# A nanobody against a strand edge of an FkbM family methyltransferase

The edge of a β-strand offers backbone hydrogen bonds that almost any extended peptide could satisfy, so a binder has to get its specificity from the side chains around it. On this target, an FkbM family methyltransferase from Eubacteriales, that means dealing with aliphatic groups, lysines and a glutamate, spread over the strand, a helix and the loop between them.

Target sequence: MCDDGEIVVPVATIDEIVEKENPKVTMIKMDIEGSELEALKGAKKTIQRNKPKLAICIYHKPEDMLEIPLYIKSLVPEYKLYVRHHSNSNVETVLYAVRP

Starting nanobody: QVQLQESGGGLVQAGGSLRLSCAASGSISSFDRMGWYRQAPGKQRELVAVIEGGSTKYADSVKGRFTISRDNAKNTVYLQMDSLRPEDTAVYYCNANREGMITEEYWGQGTQVTVSS

Predicted structure:
Amino acid sequence: MCDDGEIVVPVATIDEIVEKENPKVTMIKMDIEGSELEALKGAKKTIQRNKPKLAICIYHKPEDMLEIPLYIKSLVPEYKLYVRHHSNSNVETVLYAVRP
Amino acid sequence: QVQLQESGGGLVQAGGSLRLSCAASGSISSFDRMGWYRQAPGKQRELVAVIEGGSTKYADSVKGRFTISRDNAKNTVYLQMDSLRPEDTAVYYCNANREGMITEEYWGQGTQVTVSS
């Protein structure tokens, strides 16, 4: 679930972490208080190469609801995108991306 | 770089037992989920057993015969295989996941288990 109370500032980008540890990345989740688009830019290579499932909070900034889906589609045009609202918490909107 | 290394495979007669081990090396201190998959020649890889947070899950074909366990201090997962059958013959692969902002997945190279009649 998307959690708006978790503030973790990564020391390194996702691309840097992946180069060091060399995992296969199967999913990326982001709930980082409005830093989601910037963090996605630091994950460009990982997303293009691994095409992981994405679960990205898009409610922290008004522009995220437009800019994040556009950026994700620019990286992997074949992603299927959908949005889910979680009814039992504060209004939380999560963008999901999966390969068809 | 993280590596998973399986050991303990070999040839065993039907009804026998083997214990597989998978040790993780590298910079990762723990995994959230570890498990075993197997692939027989000409078949798709299938889940055998997985352990996550003390909970275990088994394929129906091995339930009651196989037991997964882990030693978190050693970053090692085990598969105790009892009452082995010829159809258990396969390459057994260790799998491990670490959860966080990214889900990191790792696979071992596999260890052969051959069960003769």

All structures and changes in binding described here were predicted, and none was measured.

In the starting model, binder residues 101 to 105 of CDR3 ran along the target strand from Lys24 to Lys29, pairing backbone to backbone. The binder's Ile102 lay against target Ile14, Val25 and Ile28, while its Arg98 reached Glu21 on the target helix.

## 1. Y106V

The binder's Tyr106, at the end of CDR3, rested against Pro23 in the target loop. With valine there, the variant was predicted to bind far less strongly than the starting design. No reliable pose emerged, and I suspect valine was too short to replace the ring against the proline.

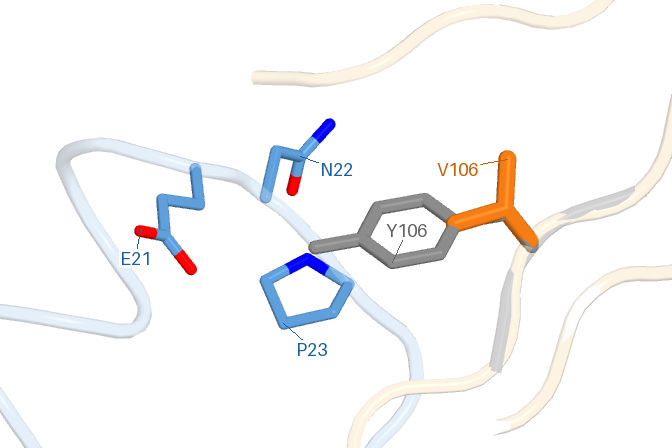
Y106V overlaid on the earlier pose near target Glu21, Asn22 and Pro23, with the old side chain gray, the new one orange and target residues blue. Here and below, any dashes link polar atoms that lie close in one sampled model; the description keeps to bonds found in a majority of the models.

## 2. R98P and T103F

The binder's Arg98 formed a salt bridge with target Glu21, and its Thr103 paired with the backbone of target Thr26 and Met27. With both replaced, the modelled binder appeared to bind much less tightly. It could not be placed with confidence. The lost charge, proline's rigidity or phenylalanine's bulk could each have been responsible.

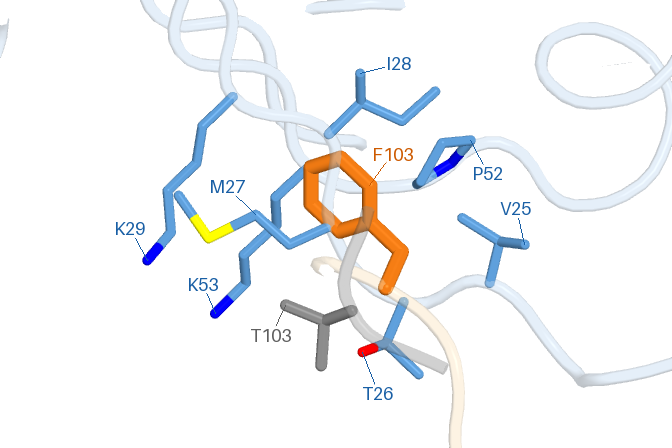
T103F overlaid on the earlier pose, with target Val25 to Lys29, Pro52 and Lys53.

## 3. E99G

Glu99 in CDR3 only grazed target Lys29. The prediction was that E99G weakened binding. Glycine made no lasting target contact. So marginal a contact explains little, though the change may have loosened the loop or removed a longer-range attraction to the lysine.

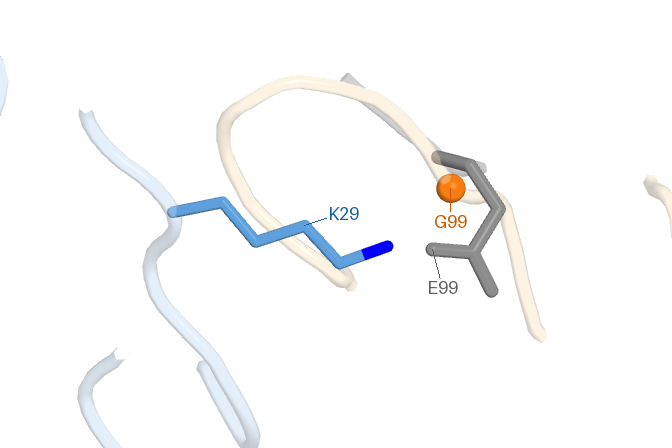
E99G beside target Lys29.

## 4. G100P

The binder's Gly100 also just brushed target Lys29. Against the running best, predicted binding with proline was far weaker, and the complex had no dependable pose. Glycine permits backbone angles that proline forbids, and the loop may have needed those to enter the strand pairing.

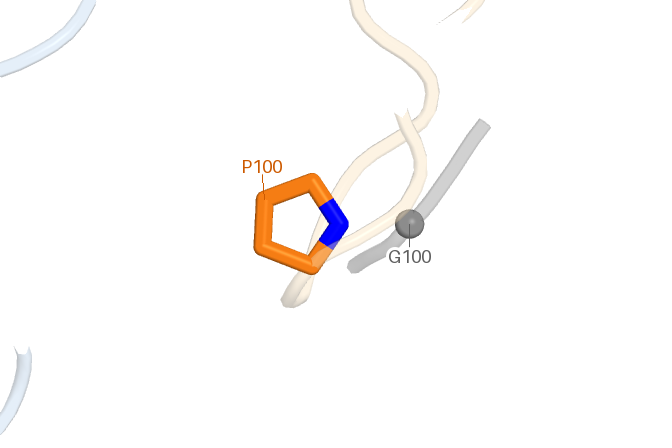
G100P, with no target residue near enough to be drawn.

## 5. Y106W

Here the binder's Tyr106, which lay on target Pro23, became tryptophan. The variant was predicted to bind more strongly than the running best and took its place.

Trp106 kept the proline contact and added a hydrogen bond to the backbone of target Glu21. The binder's N-terminus engaged too: Gln1 hydrogen-bonded to target Asn22 and the backbone of target Lys20, and Val2 settled against target Glu21. The indole probably suited this spot by combining a broad face for the proline with an NH for the backbone.

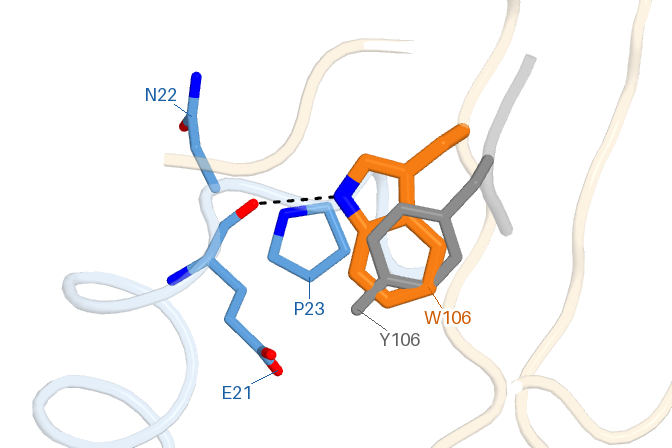
Y106W with target Glu21, Asn22 and Pro23.

## 6. S29N

The binder's Ser29, in CDR1, had no persistent contact with the target. With S29N, the binder appeared in the model to bind about as tightly, and the change was not kept. Asparagine found no partner either, so one small polar group presumably served as well as another.

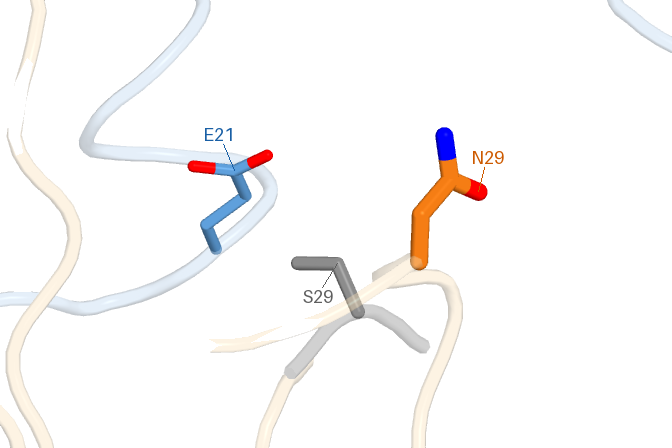
S29N with target Glu21.

## 7. E105W

Glu105 in CDR3 paired with the backbone of target Lys24 and leaned on target Thr26. The calculation suggested that E105W weakened binding severely. There was no trustworthy pose to inspect, but an indole may have been too bulky here, and any attraction between the carboxylate and the lysine would have gone.

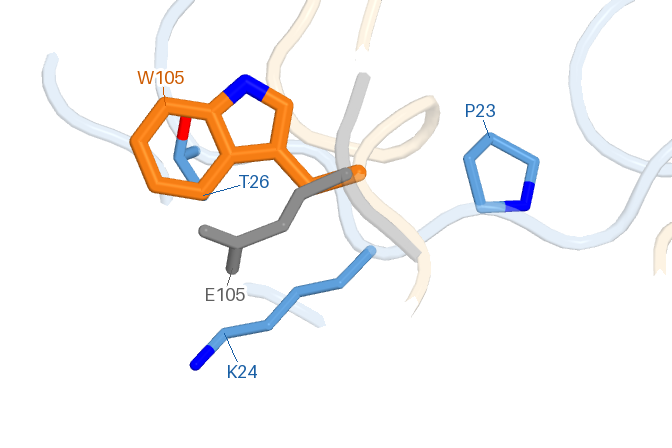
E105W overlaid on the earlier pose, with target Pro23, Lys24 and Thr26.

## 8. W106I

The binder's Trp106 covered target Pro23 and hydrogen-bonded to the backbone of target Glu21. Compared with the running best, W106I was computed to bind far more weakly, with no settled pose. Isoleucine thus behaved like valine, suggesting that this position needed a flat aromatic ring and that hydrophobicity alone was insufficient.

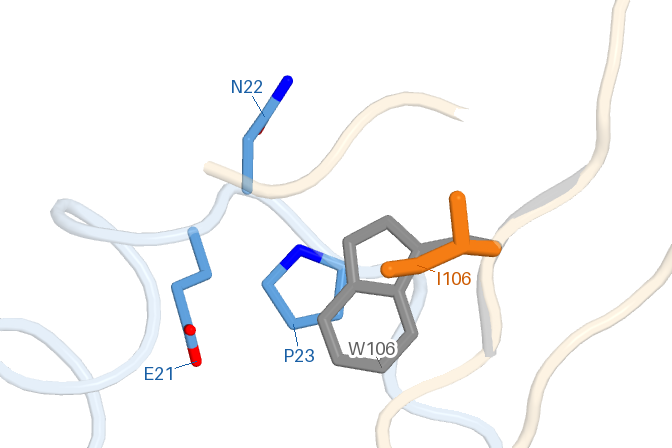
W106I overlaid on the earlier pose, with target Glu21, Asn22 and Pro23.

## 9. T103M and E105D

Both binder residues belonged to the paired strand, with Thr103 against target Met27 and Glu105 against target Thr26. The variant was predicted to bind less strongly than the running best.

The backbone pairing survived, Met103 still touched target Met27, and the binder's Met101 gained a contact with target Met30. The shorter Asp105, however, no longer lay against target Thr26. That loss is a plausible cause, although neither change was tried alone.

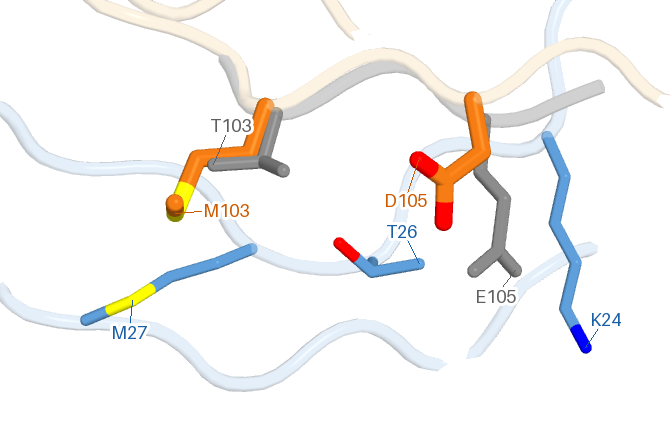
T103M and E105D with target Lys24, Thr26 and Met27.

## 10. M101V and E104D

The binder's Met101 touched target Ile14 and paired with the backbone of target Lys29. Its Glu104 sat on target Pro23, close to the like charge of target Glu21. With both shortened, modelled binding appeared much looser, and no convincing pose was found. Valine's branching or aspartate's poor strand propensity might have disturbed the pairing.

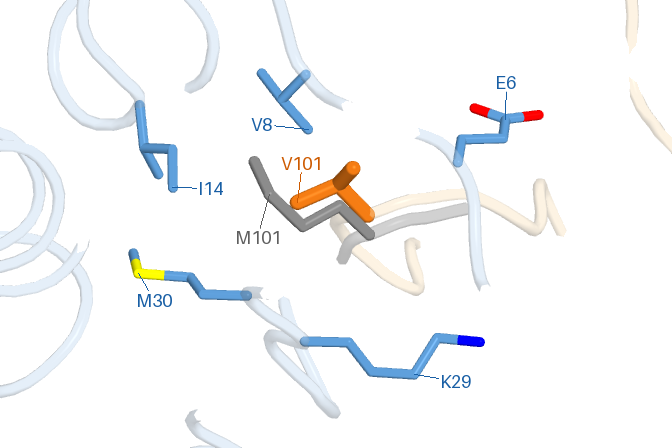
M101V with target Glu6, Val8, Ile14, Lys29 and Met30.

## 11. M101A and E104G

The same binder side chains, Met101 on target Ile14 and Glu104 on target Pro23, were cut back further. These changes left predicted binding about the same and were not carried forward.

Ala101 kept the backbone bond to target Lys29 but lost target Ile14, and Gly104 only skimmed the surface. The binder's Ile102 exchanged target Ile28 for Ile17, and its Thr103 gained a backbone hydrogen bond to target Thr26. Relief of charge repulsion may have offset the lost packing. Evidently, smaller size alone did not explain the previous variant.

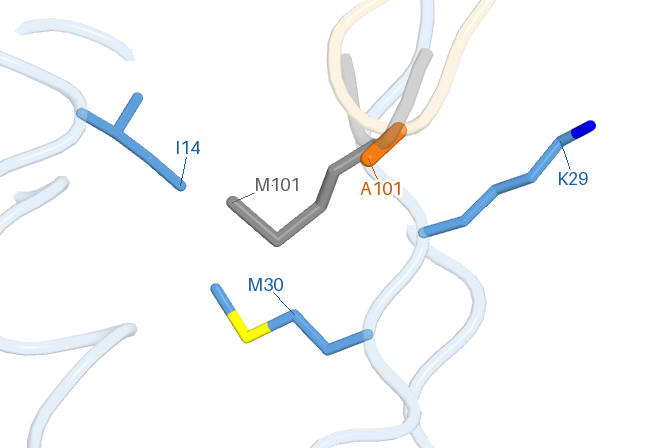
M101A with target Ile14, Lys29 and Met30.

## 12. I28E

The binder's own Ile28, in CDR1, made only glancing contact with target Glu21. Relative to the running best, I28E gave stronger predicted binding, and it was kept alongside Y106W.

Glu28 lay against target Lys20 and formed a hydrogen bond involving backbone with target Glu21. It also brought its charge near that glutamate, but the new contacts, perhaps helped by the lysine's positive charge, seem to have outweighed the repulsion.

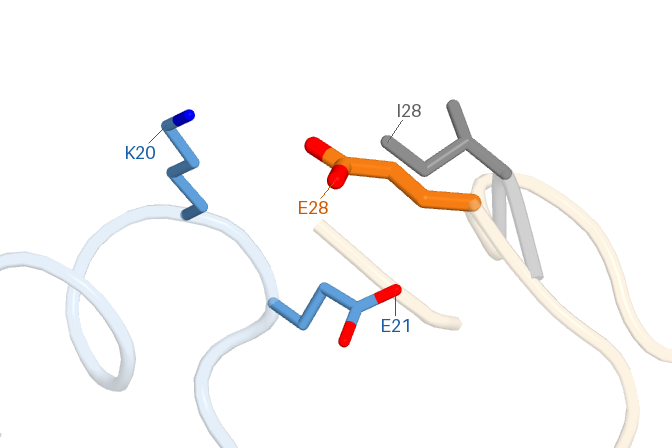
I28E with target Lys20 and Glu21.

## 13. I102M and E105Q

The binder's Ile102 nestled among target Ile14, Val25 and Ile28, while its Glu105 met target Lys24 and Thr26. With methionine and glutamine in their places, the binder appeared far less tightly bound in the prediction. Its pose was uncertain. Either the branched shape at 102 or the charge at 105 could have mattered, and this pair could not separate them.

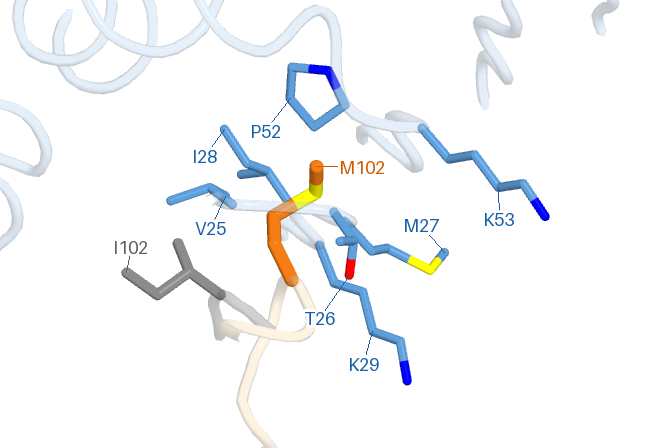
I102M overlaid on the earlier pose, with target Val25 to Lys29, Pro52 and Lys53.

## 14. I102Y and T103V

The binder's Ile102 occupied that same aliphatic patch, and neighbouring Thr103 lay on target Met27. Together the changes were predicted to weaken binding greatly. Yet Tyr102 and Val103 kept the same partners, backbone bonds included, so the contacts did not explain the result. A poor fit of the large, polar-tipped tyrosine is one possibility.

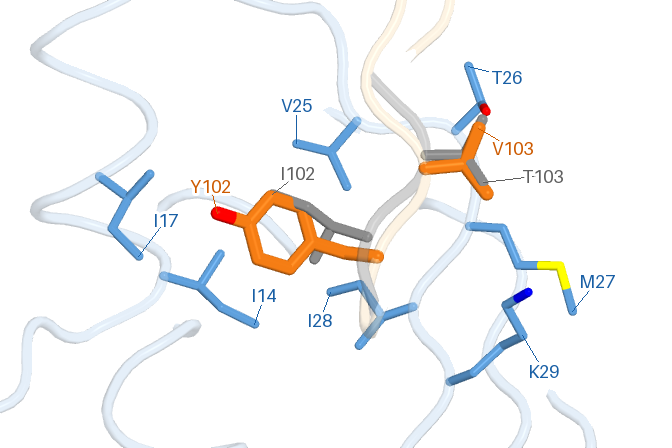
I102Y and T103V with target Ile14, Ile17 and Val25 to Lys29.

## 15. S27A and N97E

Ser27 in CDR1 scarcely reached target Glu21, and Asn97 in CDR3 had no regular target contact. The variant was predicted to bind more strongly than the running best, and both changes were carried forward.

Neither new residue gained a contact, and the binder's Gln1 actually lost hydrogen bonds to target Asn22 and the backbone of target Glu19. The interface therefore offered no explanation, and neither change can be credited separately.

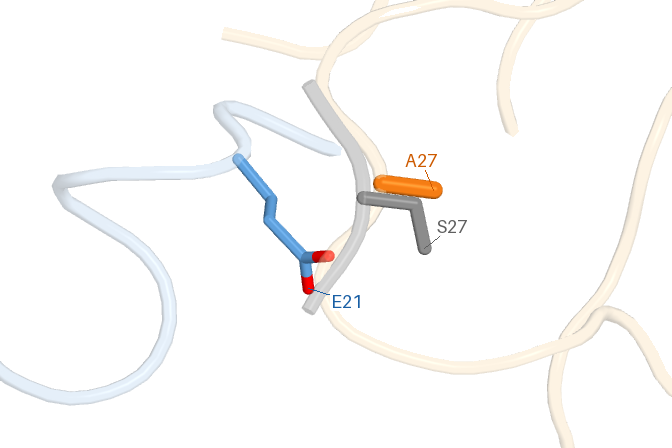
S27A with target Glu21.

## 16. R98F

The binder's Arg98 still formed its salt bridge with target Glu21. Set against the running best, R98F was far weaker in computed binding. Phenylalanine made no sustained target contact, and the binder's Val2 and Glu28 also lost contacts with that glutamate. The arginine may have been holding it where the others could reach it.

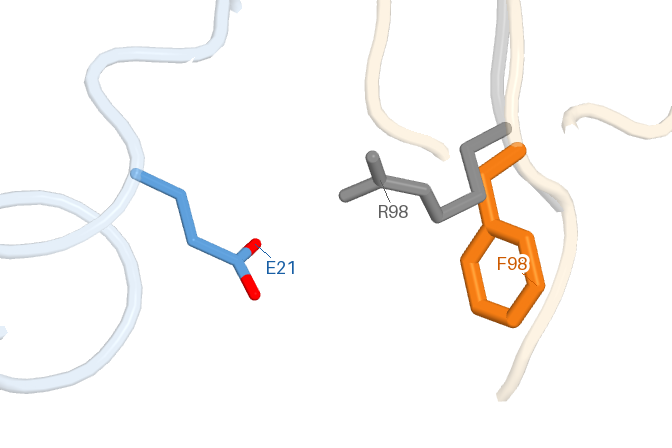
R98F with target Glu21.

## 17. R98L

Leucine next replaced the binder's Arg98 opposite target Glu21. With this change, the modelled binder appeared to hold the target much less tightly. Leu98 found no stable partner, and the binder's Val2 and Glu28 again lost contacts with the glutamate. Since aromatic and aliphatic replacements behaved alike, the missing salt bridge was the likeliest cause.

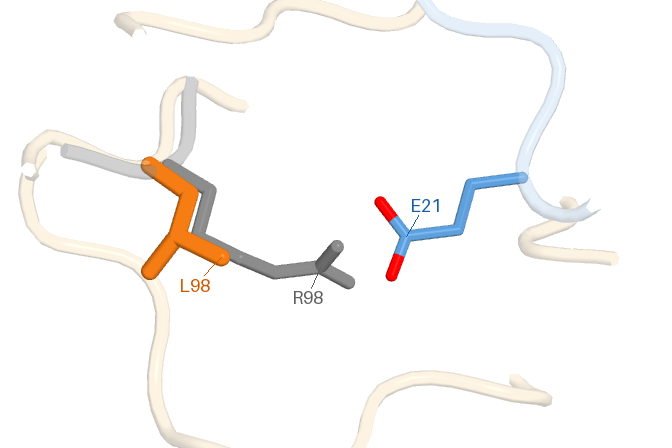
R98L with target Glu21.

## 18. I102Y and E105V

The binder's Ile102 contacted target Ile14, Val25 and Ile28, and its Glu105 contacted target Lys24 and Thr26. The prediction was that these changes weakened binding sharply.

The nanobody adopted a different pose. Its Tyr102 hydrogen-bonded to the backbone of target Met65 and lay against target Pro69, Leu81 and Val83, while its Val105 paired with the backbone of target Val83 and His85. I read this as a sign that the altered CDR3 no longer suited the original site.

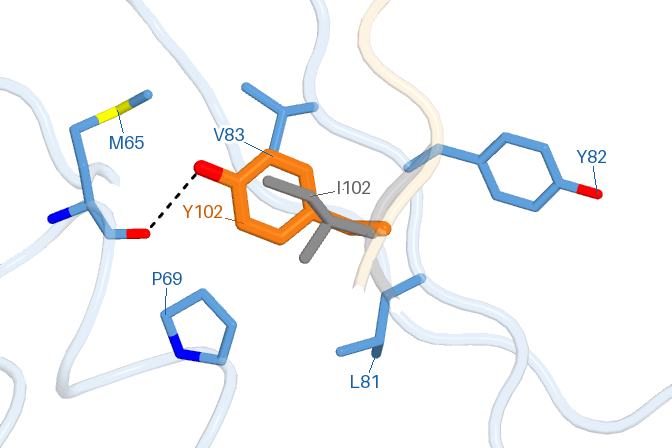
I102Y with the old binder overlaid on the new pose, beside target Met65, Pro69, Leu81, Tyr82 and Val83.

## The resulting design and what the target wants

The best design was variant 15, carrying S27A, I28E, N97E and Y106W. It was predicted to bind far more strongly than the start, with a confidently modelled interface.

Its sequence: QVQLQESGGGLVQAGGSLRLSCAASGAESSFDRMGWYRQAPGKQRELVAVIEGGSTKYADSVKGRFTISRDNAKNTVYLQMDSLRPEDTAVYYCNAEREGMITEEWWGQGTQVTVSS

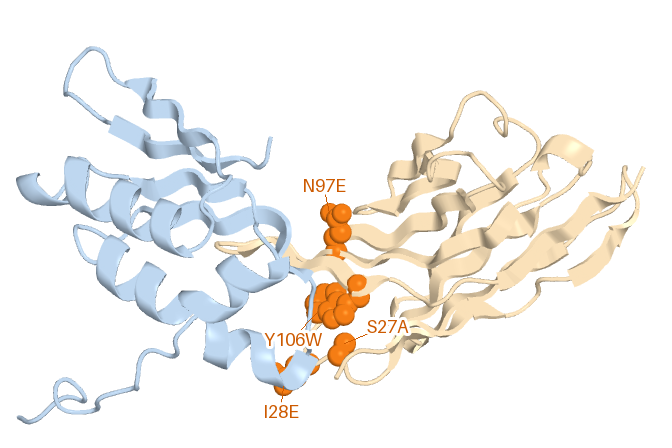
The whole final complex, with the target pale blue, the binder pale orange and side chains that differ from the start as orange spheres.

The predictions favored a CDR3 that paired with the target strand through the backbone of binder residues 101, 103 and 105. Around that pairing, they favored arginine at binder position 98 for target Glu21, and an aromatic ring at 106, preferably tryptophan, for target Pro23. Glutamate at binder position 28 extended the interface along the target helix, beside the nanobody's N-terminus.

They also favored keeping the binder's Glu105 against target Thr26, its Ile102 in the aliphatic patch and its Thr103 on target Met27, although the last two were only ever changed in pairs. Binder positions 101 and 104 tolerated alanine with glycine, but not valine with aspartate. Ala27 and Glu97 in the binder were favored together, for reasons that remained unclear.

On this computed evidence, a binder should avoid hydrophobic replacements at 98, branched aliphatic residues at 106, tryptophan at 105, and changes to the approach into the strand such as glycine at 99 or proline at 100.